Scientist: What surface does the binder cover on this haloacid dehalogenase from Bacillota?

Target: MSKVILFDLDGTLLPMDTDLFVKNYIQKLGSRVSHILDPHEFTKALLAGTDAMIRNLEEEKTNEQVFTESFLSLVNLNKEEIWPTLDKFYEETFPTLNYLTEPTPVAKKVVEEAVNQGYRIVIATNPLFPKAAIYERLRWAGINELTFDIVTVYEESVYTKPHVEYYRNICHRLEVKPEDCIMVGNDKQEDMSASQIGMKTFLVHGYVIDRGEPNYPINDEGTLEQLYDKLKGKLGIFAREID

Starting binder: MDVIERLRELAEKISNSPLRSLVELLIYYLEKIERRKNNDDDDDDDDDDYDDYYDDFFDYFLWQFIRRAASATEEDQEKAREILDILLILLKIR

Here is the predicted structure of the unmutated complex.
């Protein structure tokens, strides 16, 4: 009997074209910093910091710390010269990017149904983003007022997808076995890699990301509405214990 | 050029076809950026959007490469890591 559902956010609970979103996000952020740093220089440093987070498997530093050290090593600014501008971007500009998403009331129905059935809920992002950006997207998805057992954010995470360490760390924090978890996502590699440690997997249709390889097991798949119906009906991987 | 040749040698050793194709795209846009810089005249009236165009595509494919490499086999990840280190060093020299 499964005890935990892990939900990806972008492209899963919050329908969107992730590539289009990231492209616009980088452009807007670069424009916001243009008065203190060349936007192309900024973007290269941003991507280097992102790569550093994805490569890191050491538990001593959060993803935020890894990003910050890598980013600042590539620019001729100290933290105090640029971080206030980045903070303002997430406060003022990032919220305007909601037009790139396609929120659906089905997302809230899915999460509420899972809670009503007694599942513990994780918002299992790839934790490359600040807390402010993640919680703004929870607001766009209409689920920010719900309580979650974990929301993965870069200030508090030490691993990234698709590393098995990311999924193991979540299981450790919740004191559950991977076999008691269902990972619901849209990325055939980053999300379905949860199967490597024995989690059940559900692929959400609409904005599927397929990076080509590896091909991980997918236990079930469908639209968010089909997910809701299967969850509500306790079908397949959502089947509950028979008394 | 030695750096581009090294990148191509590493790409040839990558077994994941989509990942290898991203390296070729990165090299293509890198060469376009370098040709633009070498031919650029500070007094030239050329459209600056042209430089931004190649940089924008390079950045986009670099993002794609970073994300896809993280999912690759361990052997391909080693090659991708070396490619990324080379590319990031080149970008730092700006």
């Amino acid at each position: 009997m499964s005890k935990v559902i892990l939900f990806d956010l972008d492209g899963t609970l919050l329908p969107m074209d992730t590539d289009l979103f990231v492209k616009n996000y980088i452009q807007k952020l670069g424009s916001r910093v243009s008065h203190i740093l060349d936007p192309h220089e900024f973007t290269k440093a941003l991507l280097a910091g992102t790569d550093a987070m994805i490569r890191n498997l050491e538990e001593e530093k959060t993803n935020e710390q890894v990003f910050t050290e890598s980013f600042l090593s590539l620019v001729n600014l100290n933290k105090e010269e640029i971080w206030p501008t980045l903070d303002k971007f997430y406060e003022e500009t990032f919220p305007t990017l909601n037009y790139l998403t396609e929120p659906t009331p089905v997302a809230k129905k899915v999460v509420e149904e899972a809670v009503n059935q007694g599942y513990r809920i994780v918002i299992a992002t790839n934790p490359l983003f600040p807390k402010a950006a993640i919680y703004e997207r929870l607001r766009w998805a209409g689920i920010n007022e719900l309580t979650f057992d974990i929301v993965t954010v870069y200030e508090e995470s030490v691993y990234t997808k698709p590393h098995v360490e990311y999924y193991r760390n979540i299981c450790h924090r919740l004191e559950v076995k991977p076999e008691d978890c269902i990972m619901v996502g849209n990325d055939k590699q980053e999300d379905m890699s949860a199967s490597q440690i024995g989690m059940k997997t559900f692929l959400v249709h609409g904005y599927v990301i397929d990076r080509g390889e590896p091909n991980y097991p997918i236990n079930d798949e469908g639209t968010l509405e089909q997910l809701y119906d299967k969850l509500k009906g306790k079908l397949g991987i959502f089947a509950r214990e028979i008394d | 050029m030695d750096v581009i040749e090294r990148l191509r040698e590493l790409a040839e050793k990558i077994s994941n076809s989509p990942l290898r194709s991203l390296v070729e795209l990165l090299i293509y846009y890198l060469e376009k950026i370098e040709r633009r810089k070498n031919n650029d005249d500070d007094d030239d009236d050329d459209d600056d959007d042209y430089d931004d165009y190649y940089d924008d595509f390079f950045d986009y494919f670099l993002w794609q490469f970073i994300r896809r490499a993280a999912s690759a086999t361990e052997e391909d990840q080693e090659k991708a890591r070396e490619i990324l280190d080379i590319l990031l060093i080149l970008l730092k020299i700006r």

Colleague: It covers a helical face, including the target's V22, K44, L47 and D51, and neighbouring loops bearing E190 and R211. The binder mainly uses its third and fourth helices. Every structure and outcome here is computed, not measured.

Scientist: The first trial changes the binder's S to E at position 21 and W to Y at 63. How does it compare with the start?

Colleague: It is predicted to bind more weakly. Position 21 has no steady contact either way. W63, on helix 3, lies against the target's V22, L47 and T50, and the smaller tyrosine misses T50. That may matter, though the changes are not separated.

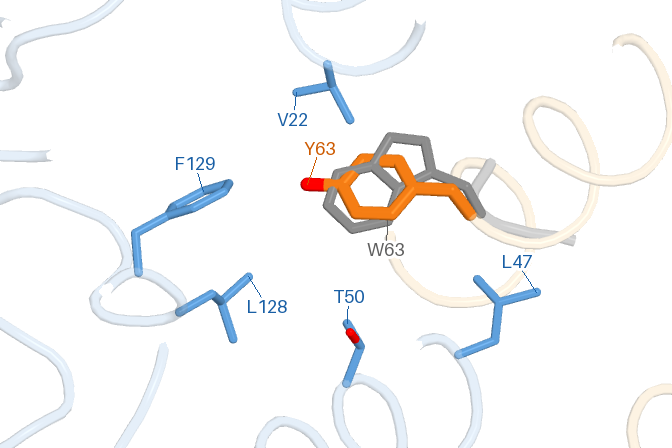
W to Y at 63 near V22, L47 and T50, with the old side chain gray, the new one orange and target residues blue. Each close-up shows one of several predicted models, with close polar atoms joined by dashes; the text counts only contacts that most of the models share.

Scientist: Is R to Y at position 67 predicted to be better?

Colleague: No, far worse. R67, on helix 3, forms a salt bridge with the target's E190, which neutral tyrosine cannot replace. The variant has no reliable placement, so that explanation is an inference.

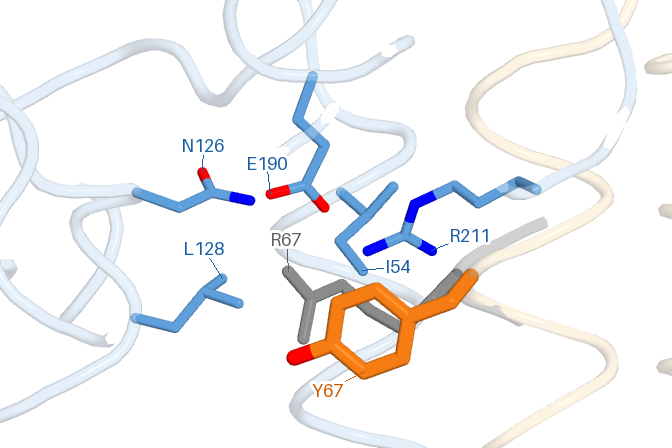
R to Y at 67 near the target's E190 and R211.

Scientist: L to H at position 84 with L to I at 91: keep or toss?

Colleague: Toss; predicted binding worsens. On helix 4, histidine rests against the target's D51, which leucine only grazed. But isoleucine gives up L91's packing on the target's K44 and just brushes H40. Either change could be responsible.

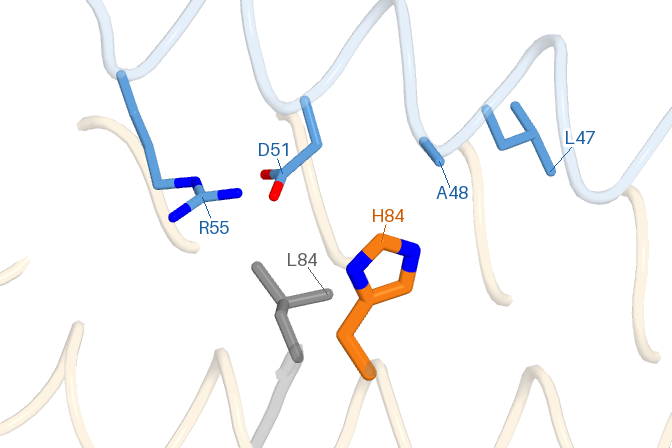
L to H at 84 near the target's D51 and R55.

Scientist: With L to I at position 88, should we expect improvement?

Colleague: No, expect a large decline. L88, on helix 4, sits against the target's A48, while isoleucine makes no lasting contact. They are the same size, so branching nearer the backbone probably spoils the fit.

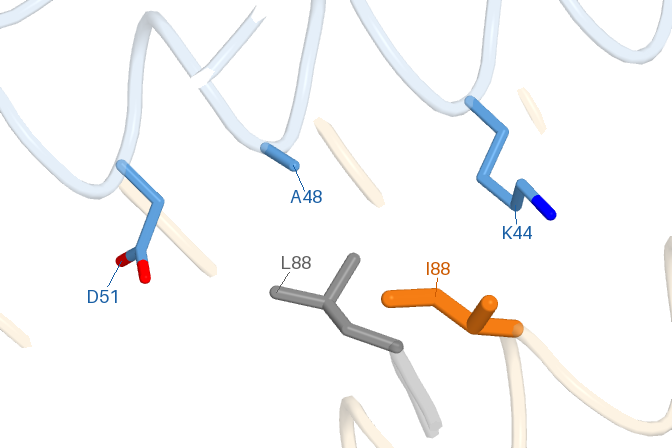
L to I at 88 near the target's K44, A48 and D51.

Scientist: How does W to M at position 63 with R to K at 94 bind?

Colleague: Far more weakly, by prediction, with no dependable pose. R94, at the binder's tail, had no steady contact. I suspect flexible methionine covers the target's V22 and L47 less well than tryptophan, but this pair cannot establish that.

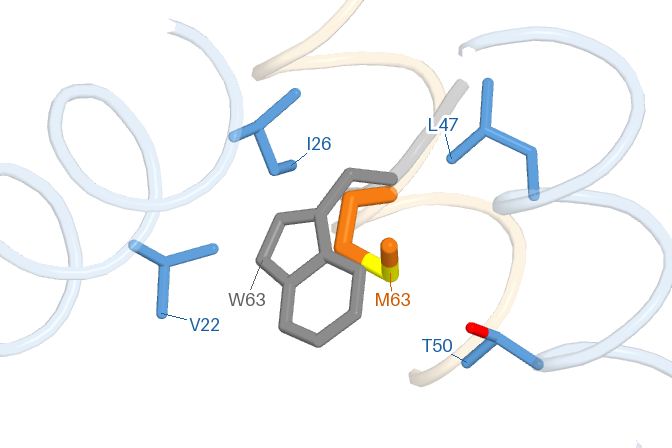
W to M at 63 near the target's V22, I26, L47 and T50.

Scientist: Is S to F at position 71 predicted to be better?

Colleague: No, much worse. Serine, on helix 3, touches only the target's Q189; phenylalanine adds P162, E190, R211 and P214. Meanwhile the binder's D52 leaves the target's H40, and its D59 loses a salt bridge to K44. Perhaps the rigid ring shifts the binder.

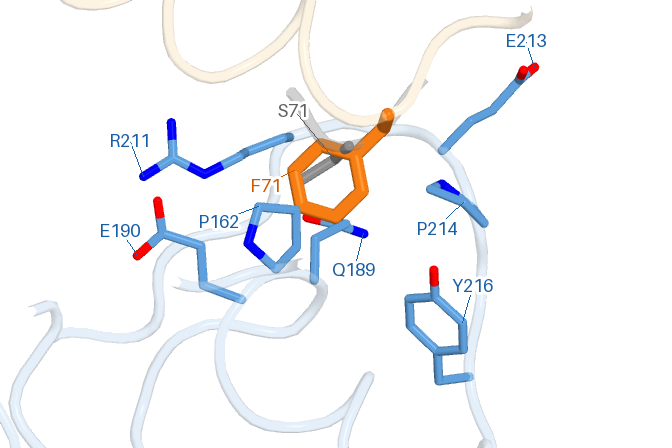
S to F at 71 among the target's P162, Q189, E190, R211 and P214.

Scientist: I to V at position 66 with L to M at 91: keep or toss?

Colleague: Toss; predicted binding falls sharply, and the placement is uncertain. I66, on helix 3, lay against the target's L47 and D51, and L91 against K44. Shorter valine might leave a gap, but methionine could also contribute.

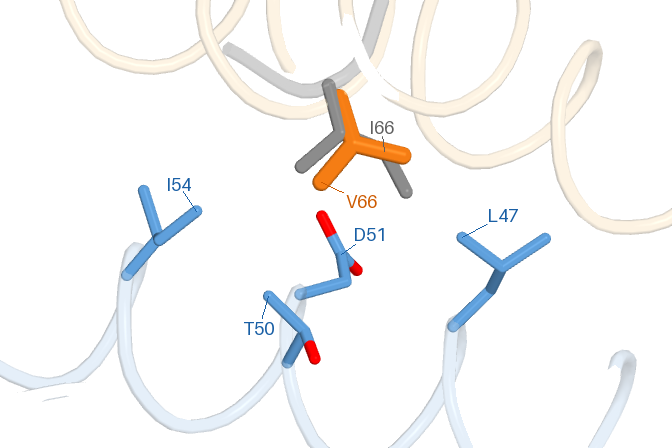
I to V at 66 near the target's L47, T50, D51 and I54.

Scientist: Should we expect improvement from W to S at position 63?

Colleague: No, expect a steep decline, without a trustworthy pose. This change stands alone, so it implicates the tryptophan. Small, polar serine presumably cannot cover the target's hydrophobic V22 and L47.

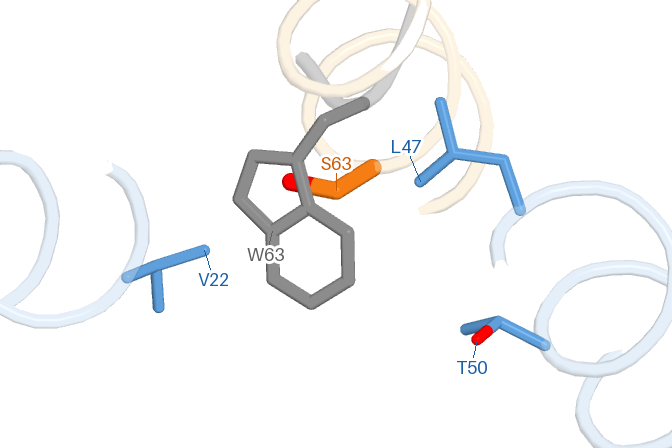
W to S at 63, laid onto the earlier pose, near the target's V22, L47 and T50.

Scientist: How does R to E at position 67 compare with the current lead?

Colleague: It is predicted to bind far more weakly and finds no convincing pose. Arginine sits near the target's like-charged R211, but reversing the charge would turn attraction to E190 into repulsion. That pairing seems more important.

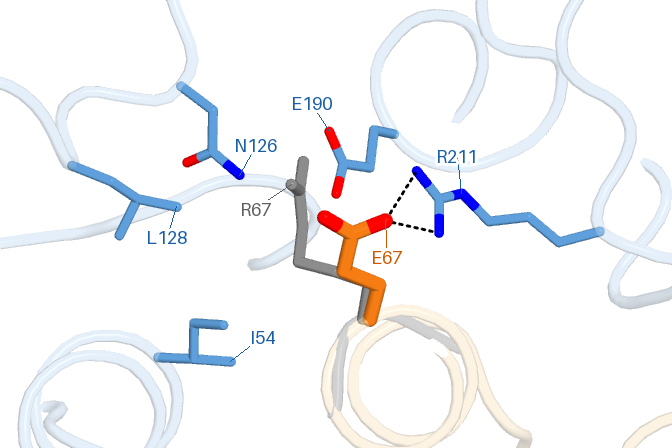
R to E at 67 near the target's E190 and R211.

Scientist: Is L to E at position 84 with L to V at 91 predicted to be better?

Colleague: No, worse. Glutamate gains a salt bridge to the target's R55 but approaches its negative D51, which may offset the gain. Valine still touches the target's K44 and adds a backbone hydrogen bond. Neither change is isolated.

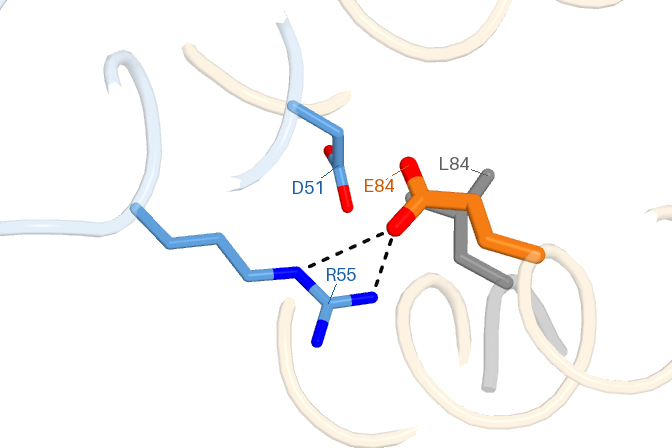
L to E at 84 near the target's D51 and R55.

Scientist: I to H at position 66: keep or toss?

Colleague: Toss; predicted binding is much worse, with no reliable placement. A flat, polar ring is probably a poor substitute for isoleucine against the target's L47.

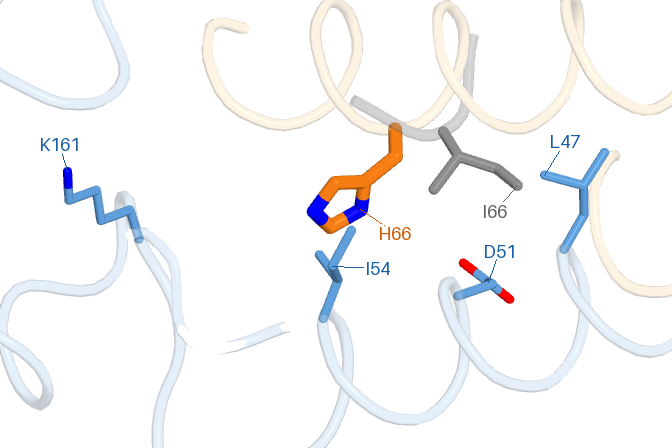
I to H at 66, laid onto the earlier pose, near the target's L47, D51 and I54.

Scientist: Should we expect improvement from S to L at position 71?

Colleague: Yes, improvement is expected, and this becomes the current lead. Leucine keeps serine's contact with the target's Q189 and adds P162, R211 and P214. Unlike phenylalanine, it stays off E190, so it may fill this hollow without crowding it.

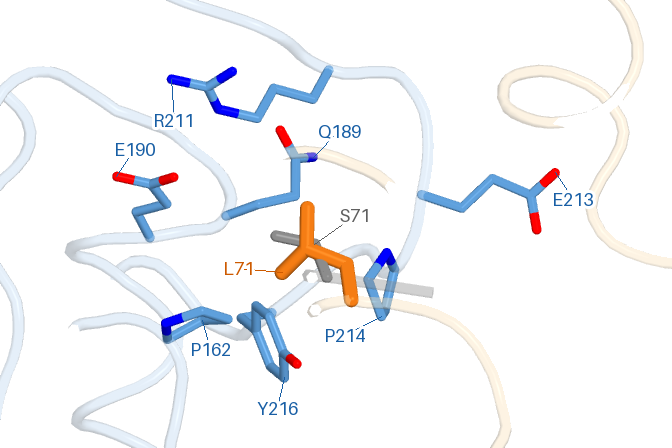
S to L at 71 among the target's P162, Q189, R211 and P214.

Scientist: How does K to Q at position 32 compare with that lead?

Colleague: It is predicted to bind more tightly and is carried forward. Neither side chain, on helix 2, holds a target contact. Elsewhere the binder's I66 trades the target's L47 for T50 and I54, while its W63 leaves T50 and its Y60 loses a hydrogen bond to D19. The contacts do not explain the gain.

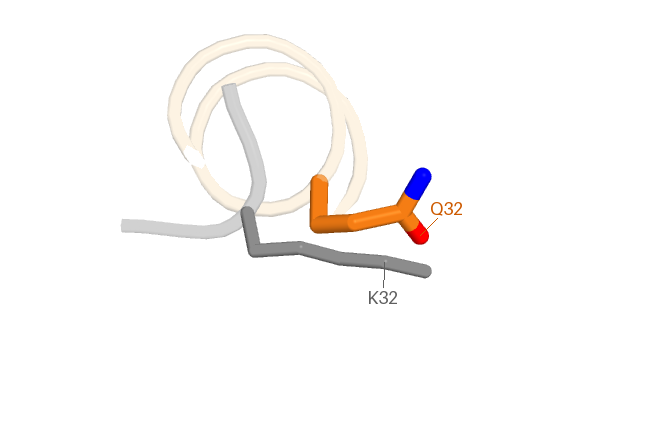
K to Q at 32, with the old binder laid onto the new pose and no target residue close enough to draw.

Scientist: Is Q to R at position 64 with I to G at 93 predicted to be better?

Colleague: No, worse. Arginine loses Q64's hydrogen bond from helix 3 to the target's D19, despite its complementary charge. Glycine, lacking a side chain, loses I93's packing against the target's K44 and L74. Either loss could matter.

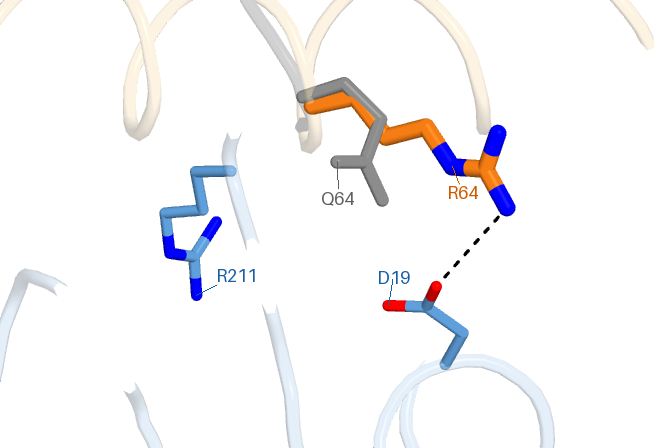
Q to R at 64 near the target's D19 and R211.

Scientist: D to N at position 52: keep or toss?

Colleague: Either; predicted binding is about the same, so the lead keeps aspartate. This loop residue initially bonded to the target's H40, but by now neither version makes a steady contact.

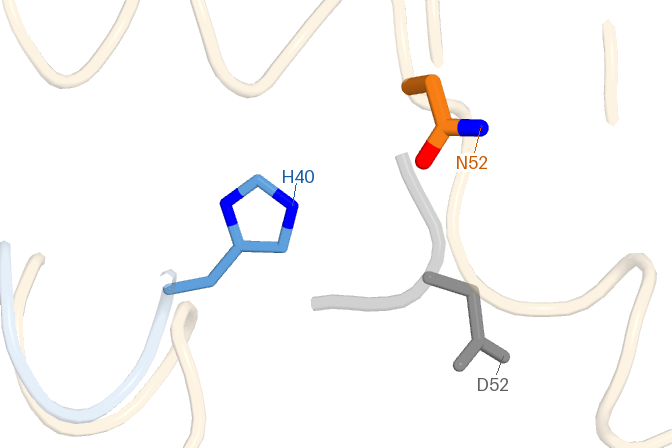
D to N at 52 near the target's H40, with the old binder laid onto the new pose.

Scientist: Should we expect improvement from Y to L at position 60 with A to P at 70?

Colleague: Yes, improvement is expected, and both join the current lead. Leucine grazes the target's D19, where tyrosine had no steady contact. Proline keeps alanine's contact with the target's P162 and adds I54. Proline often disrupts helices, but here its ring may supply useful nonpolar packing. The credit cannot be divided.

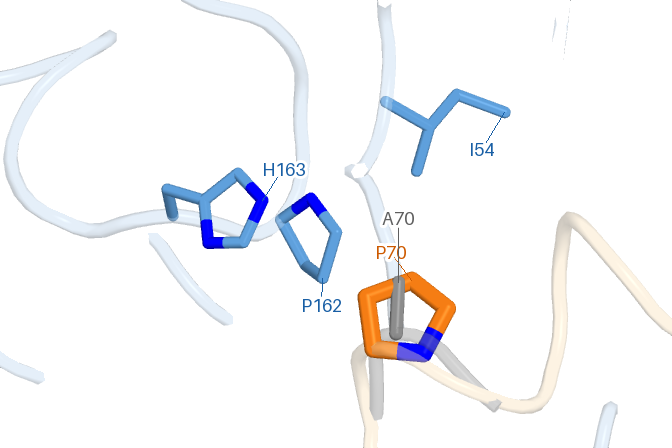
A to P at 70 near the target's I54, P162 and H163.

Scientist: How does R to L at position 68 bind?

Colleague: About as the lead does, by prediction, so arginine stays. Leucine, on helix 3, rests against the target's R211, which arginine only brushed. The added contact brings no evident benefit.

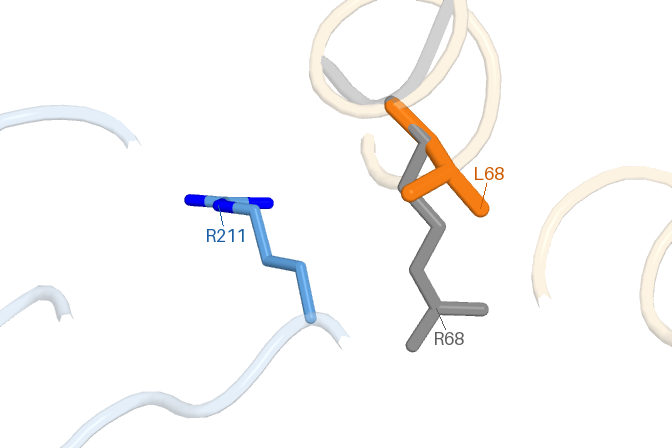
R to L at 68 beside the target's R211.

Scientist: Is L to K at position 60 with R to D at 67 predicted to be better?

Colleague: No, far worse. Lysine loses leucine's light touch on the target's D19. Aspartate forms a salt bridge with the target's R211 but now faces E190 with like charge. That fits the earlier changes at 67, although lysine may contribute.

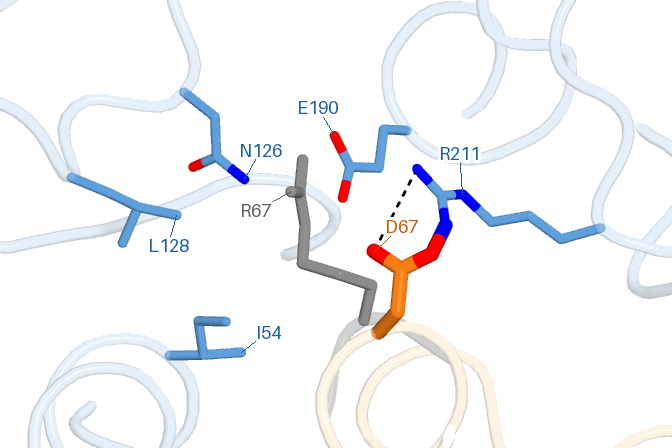
R to D at 67 near the target's E190 and R211.

Scientist: Which design comes out best overall?

Colleague: The one carrying K to Q at 32, Y to L at 60, A to P at 70 and S to L at 71. It is predicted to bind far better than the start, with a confidently modelled interface.

Final binder: MDVIERLRELAEKISNSPLRSLVELLIYYLEQIERRKNNDDDDDDDDDDYDDYYDDFFDLFLWQFIRRAPLATEEDQEKAREILDILLILLKIR

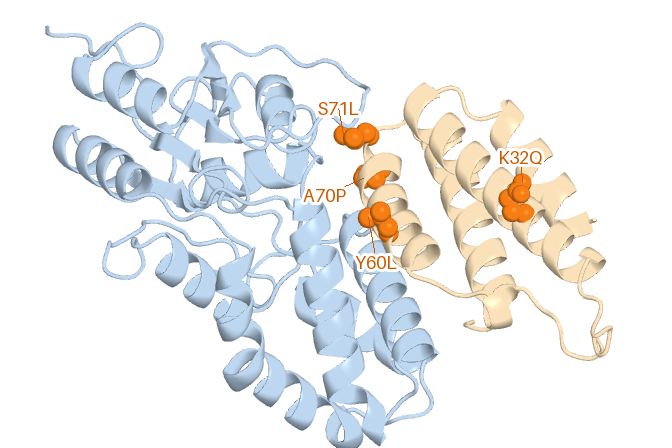
The final complex, with the target pale blue, the binder pale orange and the changed side chains as orange spheres.

Scientist: So what does this target want from a binder?

Colleague: The predictions favor a hydrophobic face on helix 3: tryptophan at 63 over the target's V22 and L47, isoleucine at 66 near T50 and I54, and leucine at 71 against P162 and P214. Beside these, they favor arginine at 67 paired with the target's E190.

They also favor leucine over isoleucine at 88, although its contact with the target's A48 does not persist in the final model. Glutamine at 32 helps for unclear reasons. Support for L60, Q64, P70, L84, L91 and I93 in the binder comes only from paired changes.

The predictions argue against a small side chain at 63, histidine at 66, an acid or tyrosine at 67, and phenylalanine at 71. Extra contacts alone do not ensure better predicted binding; shape and charge have to suit the site.